# Swapping side chains in a nanobody against a TetR family regulator

The target is a TetR family transcriptional regulator from Bacteroidota: MSTIPEAQTEAVIKEKAKSLFFQKGFLNATTQEIADEAGVNRALIHYYFRSRDQLMDTLLEEAVNEKREKARAVLSSALPFREKISLYIDIVVEYGLKYPFLENFIITETARNPEKVKVLCQTKIKSSDLIRKDLEEEIAKGRLLPITAEHFVINLISLCNYPLLAKTVLQNMHGMSDTAYRKFLQDRKEIIYHAIFHEPLPRITRKEEHPHHPKPAKQ

The starting nanobody, numbered sequentially along its chain: QVQLVESGGGVVQPGRSLRLSCAASGFTFDEYNMGWYRQAPGKQRELVASIYSDGITKNYADSVKGRFTISRDNSKNTMYLQMNSLKPEDTAVYYCATYVFTGPKLERYWGQGTQVTVSS

In silico complex, binder last:
């Protein structure tokens, strides 16, 4: 495995830096602090990434793109609309438990450097466009009150992301330990789904008032 | 090729317990969330419980909260459902499921199912 040492070292530096930035919230961690965490000489960080800021940008772009690709795959799938939204909430909760400070950093970076909005926030296909047909069908059938796809997506994102953005505030206001905060996040999916659809998760056994509910996966 | 195989179903009296297992192969099990679904005769398939890849974050249907426990062992590529205090309305075929990302696509996979019958 002598041909992997550099790639393995680069990956270790990335993993430790992600932990410092997005898990622990040390957004101002220095290259020396990252090197100490990774168990490497600081010169290797400069060798692979040139600067702390370039390392940070690389990691942020990778995390944003990974989350975005999963969300797009879900919203563009052939799954029933309510199942898509349920899975979208899973993506946001999962990333929030793994990287609680990622969303805070995205907002901070785009506020400091507005030119980064294009890199961090721009997509080829908007989430609202992916769900517009499904949403209009739900509204036409009387299962949702009228709302634009754009506002539907903002409501969903807001419900998902606020507890992540406000982690420290919520913990201090309510006396929550990290364990209690994780339990709070774990409970959010059902609450968000109900706020969007006015239905408990997971309901496919309601009476025939919803004949277009998701088909059981016979296929 | 993704494969999910359920086991542990059977016929039991109300109040008893069963433990279901789902053996998974053909994908990186520890990267994907897993779920148990059930389908009673003449009814639609419903979510019973789900568990994230972290093995910690879990969701339960209201009808099973406090009675059923989902878990996973990522070293054995196996998910479990411990079903306590079984009731006749728990009678169903139980399926394990996952959603796997293949590039820009999401695909849903099911096992073949295992029958649970709670006879009163």
């Amino acid at each position: 495995m002598s041909t992997i040492p550099e790639a393995q070292t680069e990956a270790v530096i990335k993993e430790k830096a992600k932990s410092l930035f997005f898990q622990k919230g040390f957004l101002n961690a220095t290259t020396q602090e990252i090197a100490d965490e990774a168990g490497v000489n600081r010169a290797l960080i400069h060798y692979y990434f040139r600067s702390r800021d370039q390392l940070m940008d690389t990691l942020l772009e990778e995390a944003v793109n990974e989350k975005r690709e999963k969300a797009r795959a879900v919203l563009s799938s052939a799954l029933p609309f309510r199942e898509k939204i349920s899975l979208y909430i899973d993506i946001v909760v999962e990333y929030g438990l793994k990287y609680p400070f990622l969303e805070n950093f995205i907002i901070t970076e785009t506020a400091r450097n507005p030119e980064k909005v294009k890199v961090l926030c721009q997509t080829k296909i908007k989430s609202s466009d992916l769900i517009r047909k499904d949403l209009e069908e739900e509204i036409a059938k009387g299962r949702l009150l009228p709302i634009t796809a754009e506002h539907f997506v903002i409501n969903l994102i807001s419900l998902c992301n606020y507890p992540l953005l406000a982690k420290t505030v919520l913990q201090n206001m309510h006396g929550m330990s990290d364990t209690a905060y994780r339990k709070f996040l774990q409970d959010r999916k059902e609450i968000i789904y109900h706020a969007i659809f006015h239905e408990p998760l997971p309901r496919i056994t309601r009476k025939e008032e919803h004949p277009h509910h998701p088909k059981p996966a016979k296929q | 090729q993704v494969q999910l195989v359920e086991s542990g179903g059977g016929v039991v009296q109300p109040g008893r317990s069963l433990r279901l297992s789902c053996a998974a192969s053909g994908f990186t099990f520890d990267e994907y969330n897993m779920g148990w679904y059930r389908q009673a005769p003449g009814k639609q398939r419903e979510l019973v419980a789900s568990i994230y890849s972290d093995g910690i974050t879990k969701n339960y249907a209201d009808s099973v909260k406090g009675r059923f426990t989902i878990s996973r062992d990522n070293s054995k590529n196996t998910m479990y459902l411990q079903m306590n205090s079984l009731k006749p309305e728990d009678t169903a075929v139980y399926y394990c499921a996952t959603y796997v990302f293949t590039g820009p696509k999401l695909e849903r996979y099911w096992g073949q199912g295992t029958q649970v019958t709670v006879s009163s």

All structures and effects on binding here are a prediction model's plausible guesses, and none has been measured.

## Valine 100 to isoleucine

Swapping valine 100 to isoleucine in the binder's CDR3 is predicted to improve binding, and this design becomes the baseline for further swaps. Neither side chain touches the target steadily. The nanobody shifts position, but the contacts do not explain the gain.

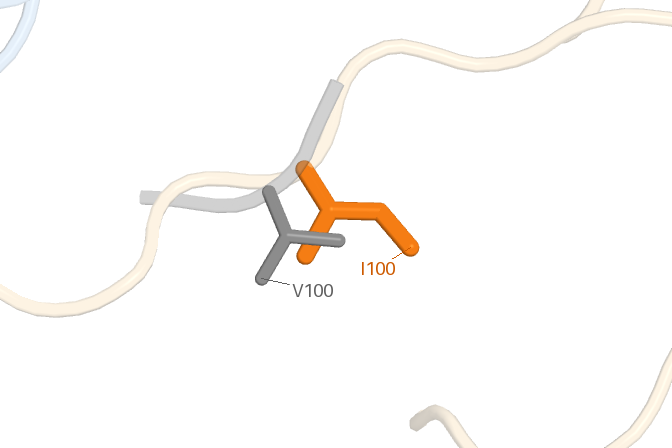
Valine 100 (old, gray) to isoleucine (new, orange), with no target residue (otherwise blue) close enough to draw. Throughout, dashed lines are the polar contacts of just the one model drawn; only those that persist from model to model count as bonds in the text.

## Proline 104 to arginine

The calculation strongly disfavors proline 104 to arginine in CDR3, so proline stays. It only grazes target Ala73, yet the arginine design cannot be placed reliably. Proline restricts the backbone and may help shape the loop.

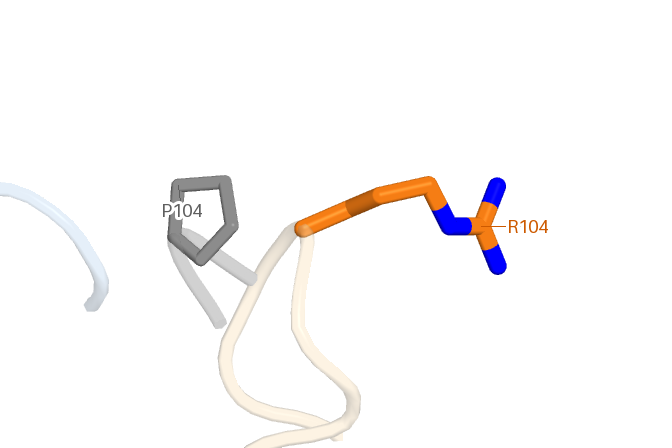
Proline 104 to arginine, overlaid on the baseline pose, with no target residue in range.

## Arginine 108 to asparagine

Arginine 108 to asparagine is predicted to impair binding severely and is dropped. This CDR3 arginine forms a salt bridge with target Glu83, which a short, neutral amide cannot reproduce. That loss may be why the modelled complex becomes uncertain.

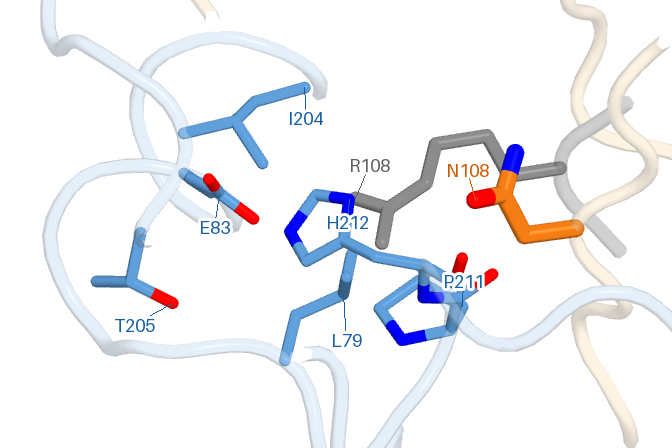
Arginine 108 to asparagine, near target Leu79, Glu83 and Ile204.

## Isoleucine 56 to tyrosine and tyrosine 99 to leucine

Together, isoleucine 56 to tyrosine and tyrosine 99 to leucine are heavily disfavored by the calculation, and neither is kept. In CDR2, Ile56 rests against target Arg182, whereas tyrosine only brushes Gln186. In CDR3, Tyr99 contacts target Leu79, Glu83 and Leu87 and hydrogen-bonds to Glu83, while leucine retains just Leu87. The binder also moves, parting its Asn59 from target Lys189. Neither swap can be blamed individually.

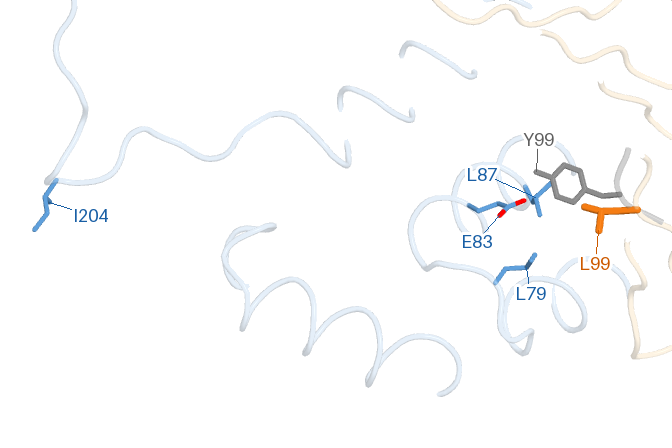
Tyrosine 99 to leucine, with target Leu79, Glu83, Leu87 and Ile204.

## Phenylalanine 101 to tryptophan

Phenylalanine 101 to tryptophan greatly impairs predicted binding, leaving the baseline unchanged. Phe101 in CDR3 lies against target Lys70, Ala73 and Val74, whose aliphatic carbons suit a nonpolar ring. Tryptophan yields no dependable complex, perhaps because its double ring is too large for this helical surface.

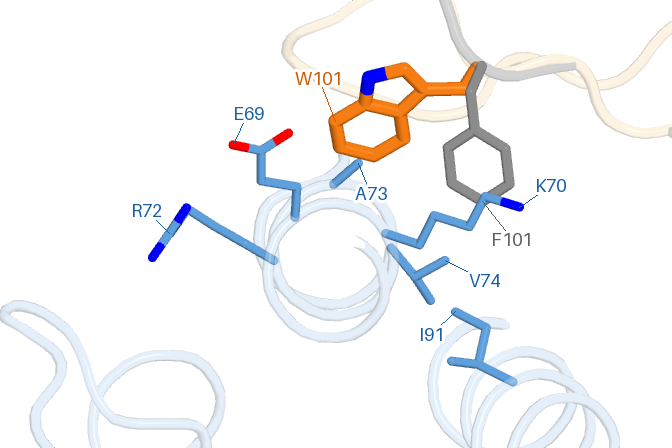
Phenylalanine 101 to tryptophan, overlaid on the baseline pose near target Lys70, Ala73 and Val74.

## Leucine 106 to tyrosine

Changing leucine 106 to tyrosine is strongly disfavored by the calculation and is set aside. The CDR3 leucine makes a hydrophobic contact with target Val74. With tyrosine the binder's placement is unresolved, suggesting that a bulky, polar-tipped ring fits poorly here.

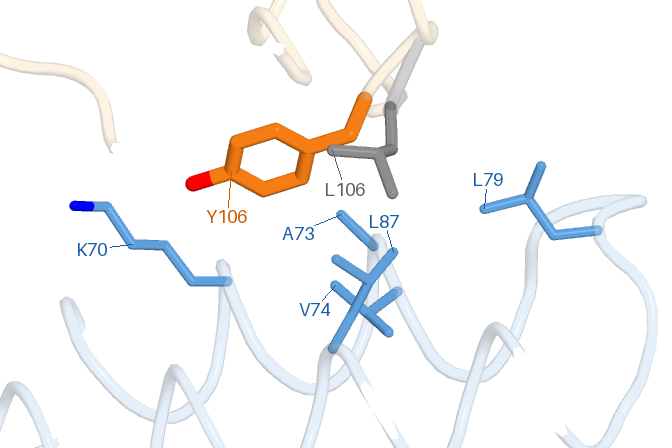
Leucine 106 to tyrosine, overlaid on the baseline pose near target Ala73, Val74 and Leu79.

## Asparagine 59 to isoleucine

Asparagine 59 to isoleucine in CDR2 is predicted to impair binding sharply, so asparagine remains. It sits against target Lys189, while the new design has no trustworthy arrangement. A polar amide may suit that charged neighbor better than a branched hydrocarbon does.

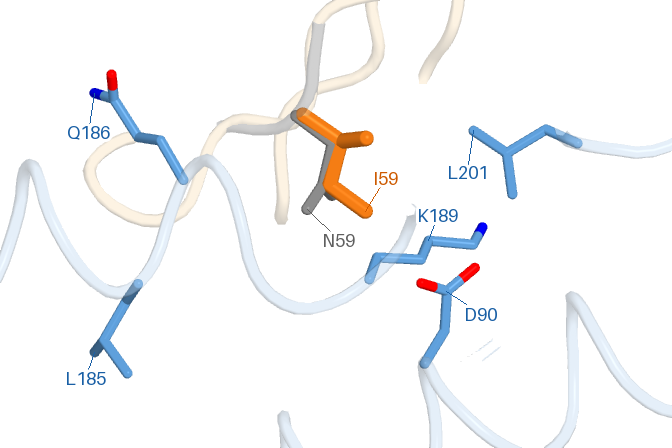
Asparagine 59 to isoleucine, overlaid on the baseline pose near target Asp90, Gln186 and Lys189.

## Leucine 106 to valine

The calculation favors leucine 106 to valine, which joins Ile100 in the baseline. Both side chains touch target Val74, so no new contact accounts for the gain. Taken with the tyrosine result, it suggests that this CDR3 position prefers a compact hydrophobic residue.

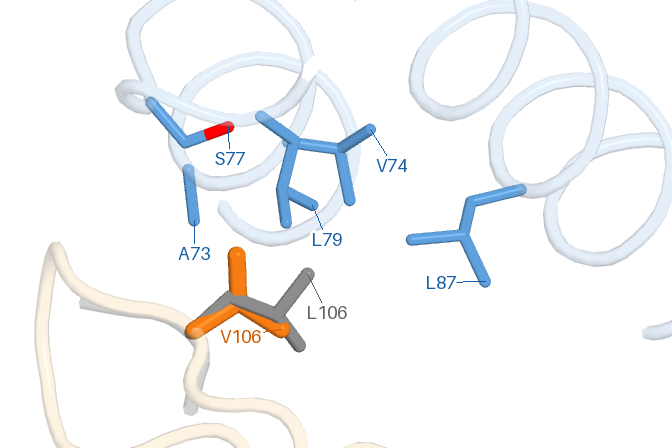
Leucine 106 to valine, beside target Ala73, Val74 and Ser77.

## Tyrosine 32 to phenylalanine

Tyrosine 32 to phenylalanine in CDR1 is predicted to impair binding, and the baseline stands. The swap removes only a hydroxyl. Neither ring has a lasting contact with the target, which leaves the result unexplained.

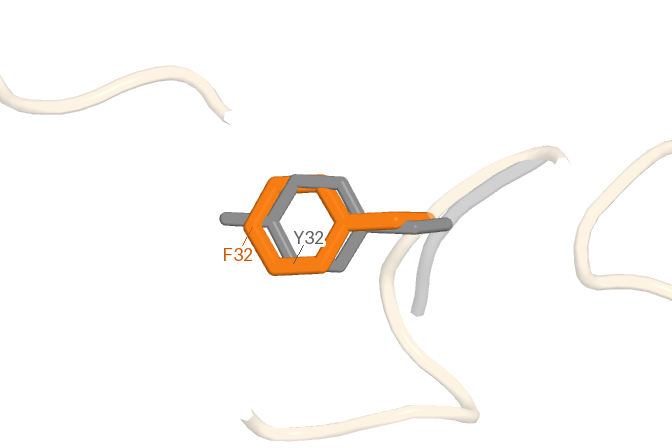
Tyrosine 32 to phenylalanine, with no target residue near enough to show.

## Tyrosine 109 to asparagine

With tyrosine 109 to asparagine, predicted binding is greatly impaired, and the design is discarded. This CDR3 tyrosine has no consistent target partner, yet replacing it leaves the complex ill defined. The ring might support the nanobody's own structure, though the contacts cannot establish that.

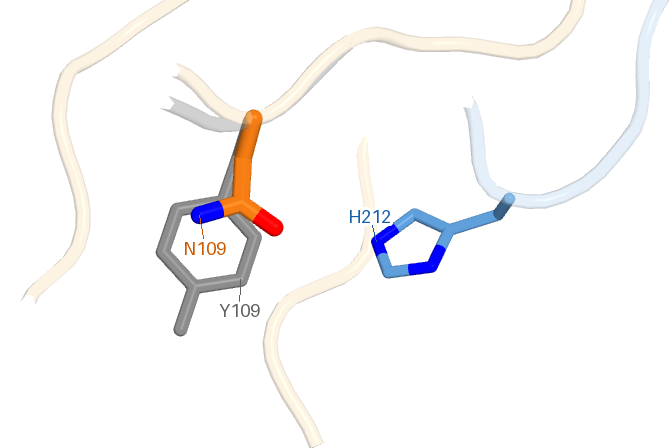
Tyrosine 109 to asparagine, overlaid on the baseline pose near target His212.

## Isoleucine 56 to threonine and phenylalanine 101 to threonine

Pairing isoleucine 56 to threonine with phenylalanine 101 to threonine is strongly disfavored by the calculation, so both are dropped. In the baseline, binder Ile56 only skims target Arg182 and Gln186, while Phe101 covers target Lys70, Ala73 and Val74. The new design finds no reliable fit. Losing the ring is a plausible cause, but the two effects are not separated.

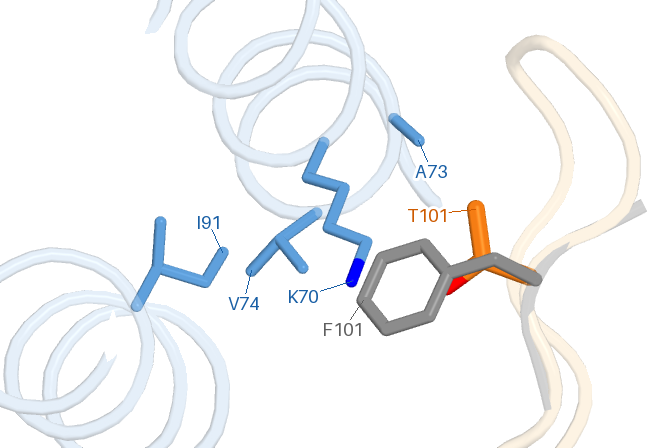
Phenylalanine 101 to threonine, overlaid on the baseline pose near target Lys70, Ala73, Val74 and Ile91.

## Phenylalanine 101 to glutamate

Phenylalanine 101 to glutamate is predicted to impair binding badly and is not adopted. A carboxylate could in principle pair with target Lys70, but no convincing complex emerges. Nonpolar cover for target Ala73 and Val74 probably matters more than a matching charge.

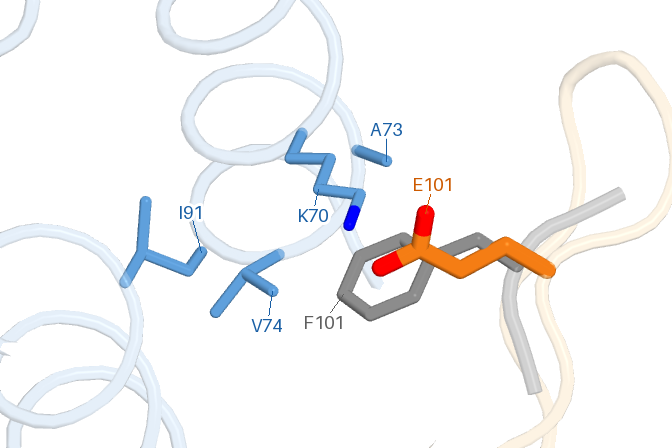
Phenylalanine 101 to glutamate, overlaid on the baseline pose near target Lys70, Ala73, Val74 and Ile91.

## Tyrosine 52 to threonine

The calculation heavily disfavors tyrosine 52 to threonine, so CDR2 keeps its tyrosine. That residue lies across target Asp90, Val93, Glu94 and Leu97 and hydrogen-bonds to Asp90. Threonine leaves the binder's position in doubt. Although it also has a hydroxyl, it is presumably too short to span this stretch of helix.

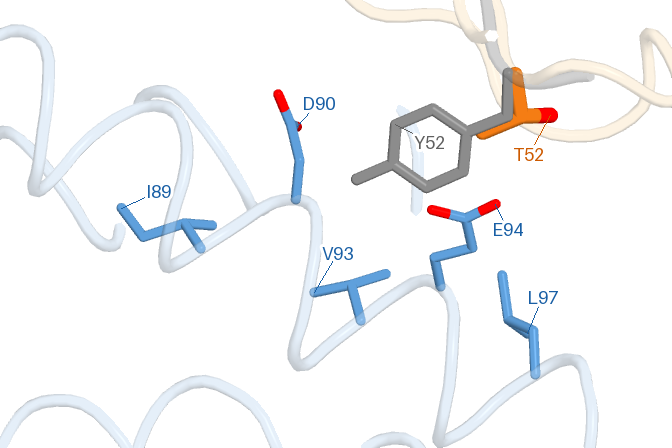
Tyrosine 52 to threonine, overlaid on the baseline pose near target Asp90, Val93, Glu94 and Leu97.

## Arginine 108 to lysine

Arginine 108 to lysine severely impairs predicted binding, and arginine is retained. It presses against target Glu83 and forms a salt bridge with it. Lysine preserves the charge but gives no settled complex, suggesting that arginine's reach or its flat guanidinium group matters too.

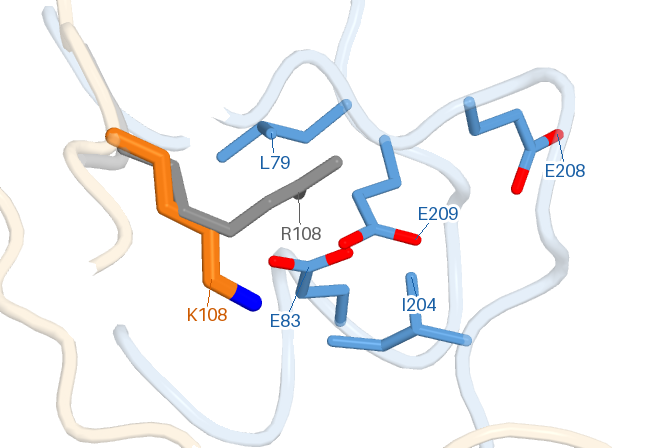
Arginine 108 to lysine, near target Leu79, Glu83 and Glu209.

## Tyrosine 32 to phenylalanine and asparagine 33 to leucine

Combining tyrosine 32 to phenylalanine with asparagine 33 to leucine is predicted to improve binding, and both enter the baseline. The pose changes and CDR1 engages. Where Tyr32 had no steady partner, Phe32 meets target Leu87, Ile91 and Glu94. Asn33 only grazed target Asp90 and Glu94, whereas Leu33 leans on Asp90 and hydrogen-bonds to Glu94 through its backbone.

Elsewhere, binder Ser53 gains hydrogen bonds to target Glu94 and Tyr60 reaches target Gln186, while Tyr99 loses its packing against target Glu83. Since Phe32 alone was disfavored on the same baseline, Leu33 appears to make the difference, perhaps by seating the loop against the helix. Whether it would suffice alone is untested.

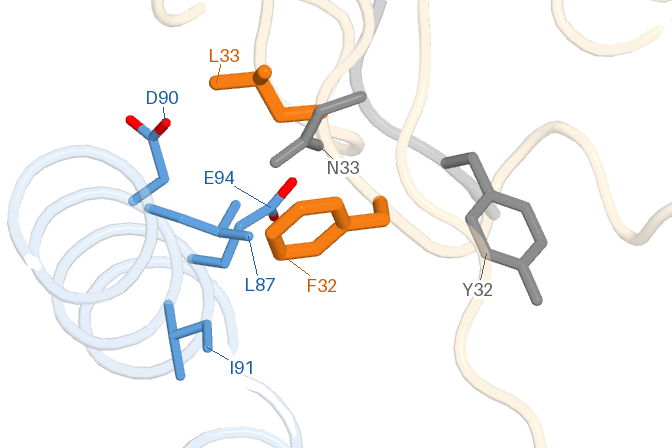
Tyrosine 32 to phenylalanine and asparagine 33 to leucine, with target Leu87, Asp90, Ile91 and Glu94.

## Phenylalanine 101 to tyrosine

Phenylalanine 101 to tyrosine is disfavored by the calculation, so phenylalanine stays. Either ring contacts target Lys70, Ala73, Val74 and Ile91, but the nanobody moves. Its Arg45, Lys58 and Asp62 gain contacts with target Glu209, Gln186 and Glu190, respectively, while its Phe32 leaves target Leu87, Ile91 and Glu94. Accommodating the hydroxyl may cost more in CDR1 than is gained elsewhere.

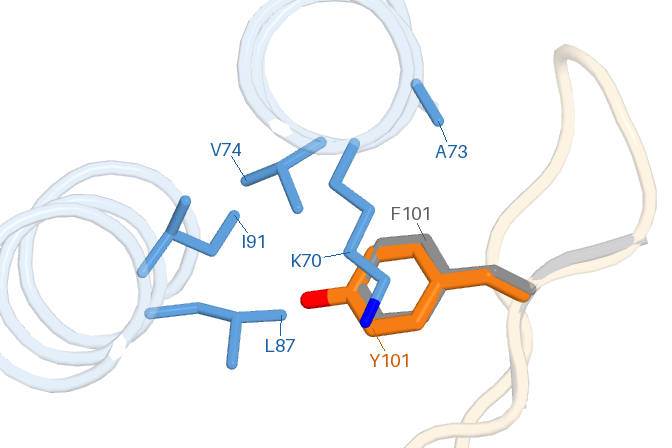
Phenylalanine 101 to tyrosine, beside target Lys70, Ala73, Val74 and Ile91.

## Tyrosine 99 to asparagine

Tyrosine 99 to asparagine is predicted to improve binding and is carried forward. The smaller CDR3 residue still touches target Leu87 but gives up the hydrogen bond to Glu83. As the binder resettles, the backbones of its Ile56 and Lys58 hydrogen-bond to target Gln186, and Lys58 pairs backbone to backbone with target Asp187.

Binder Asn59 and Tyr60 lose their packing against target Lys189 and Gln186, and Lys65 loses a salt bridge to target Asp187. The new backbone bonds may outweigh these losses, which would place the benefit far from the swap itself.

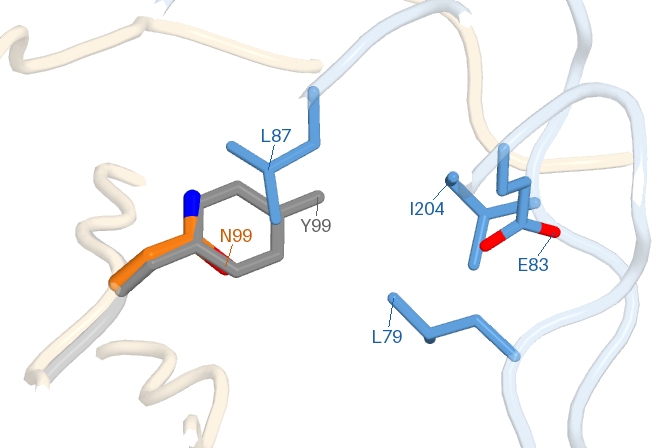
Tyrosine 99 to asparagine, with target Leu79, Glu83, Leu87 and Ile204.

## The resulting design and what the target wants

The best design carries Phe32, Leu33, Asn99, Ile100 and Val106. The calculation favors it greatly over the start and models its interface with confidence.

Its sequence: QVQLVESGGGVVQPGRSLRLSCAASGFTFDEFLMGWYRQAPGKQRELVASIYSDGITKNYADSVKGRFTISRDNSKNTMYLQMNSLKPEDTAVYYCATNIFTGPKVERYWGQGTQVTVSS

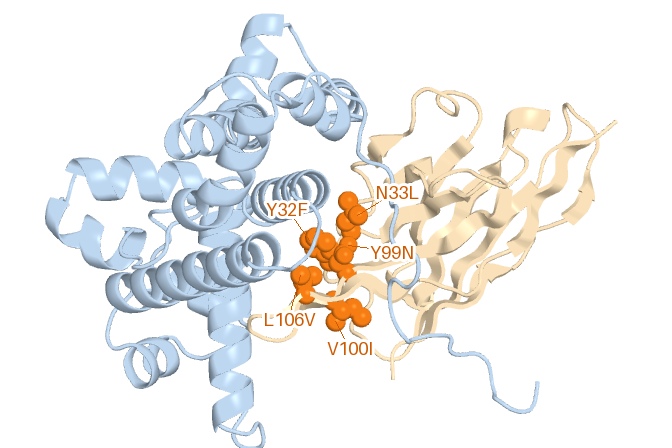
The final complex, with the target pale blue, the binder pale orange and side chains that differ from the start as orange spheres.

The predictions favor a binder that lays aromatic rings on the target's helices. Tyr52 supplies both a ring and a hydrogen bond along target Asp90, Val93, Glu94 and Leu97. Phe101 covers target Lys70, Ala73, Val74 and Ile91, with compact Val106 sharing that patch. The nonpolar pair Phe32 and Leu33 brings CDR1 against the target between Leu87 and Glu94.

Polar contacts complete the modelled interface. Arginine is preferred at binder position 108, opposite target Glu83, and asparagine at 59, where it now hydrogen-bonds to the backbone of target Lys189. Asn99 accompanies CDR2 backbone bonds to target Gln186 and Asp187, while Ile100 is favored without a steady contact. Framework residues also meet target Arg203, Ile204 and Glu209, though no swap tests them.

The calculation disfavors a larger, hydroxylated or acidic replacement for the binder's Phe101, as well as tyrosine at 106, threonine at 52, isoleucine at 59, and even lysine at 108. It also favors keeping Pro104 and Tyr109, so a residue that hardly touches the target should not be assumed free to change.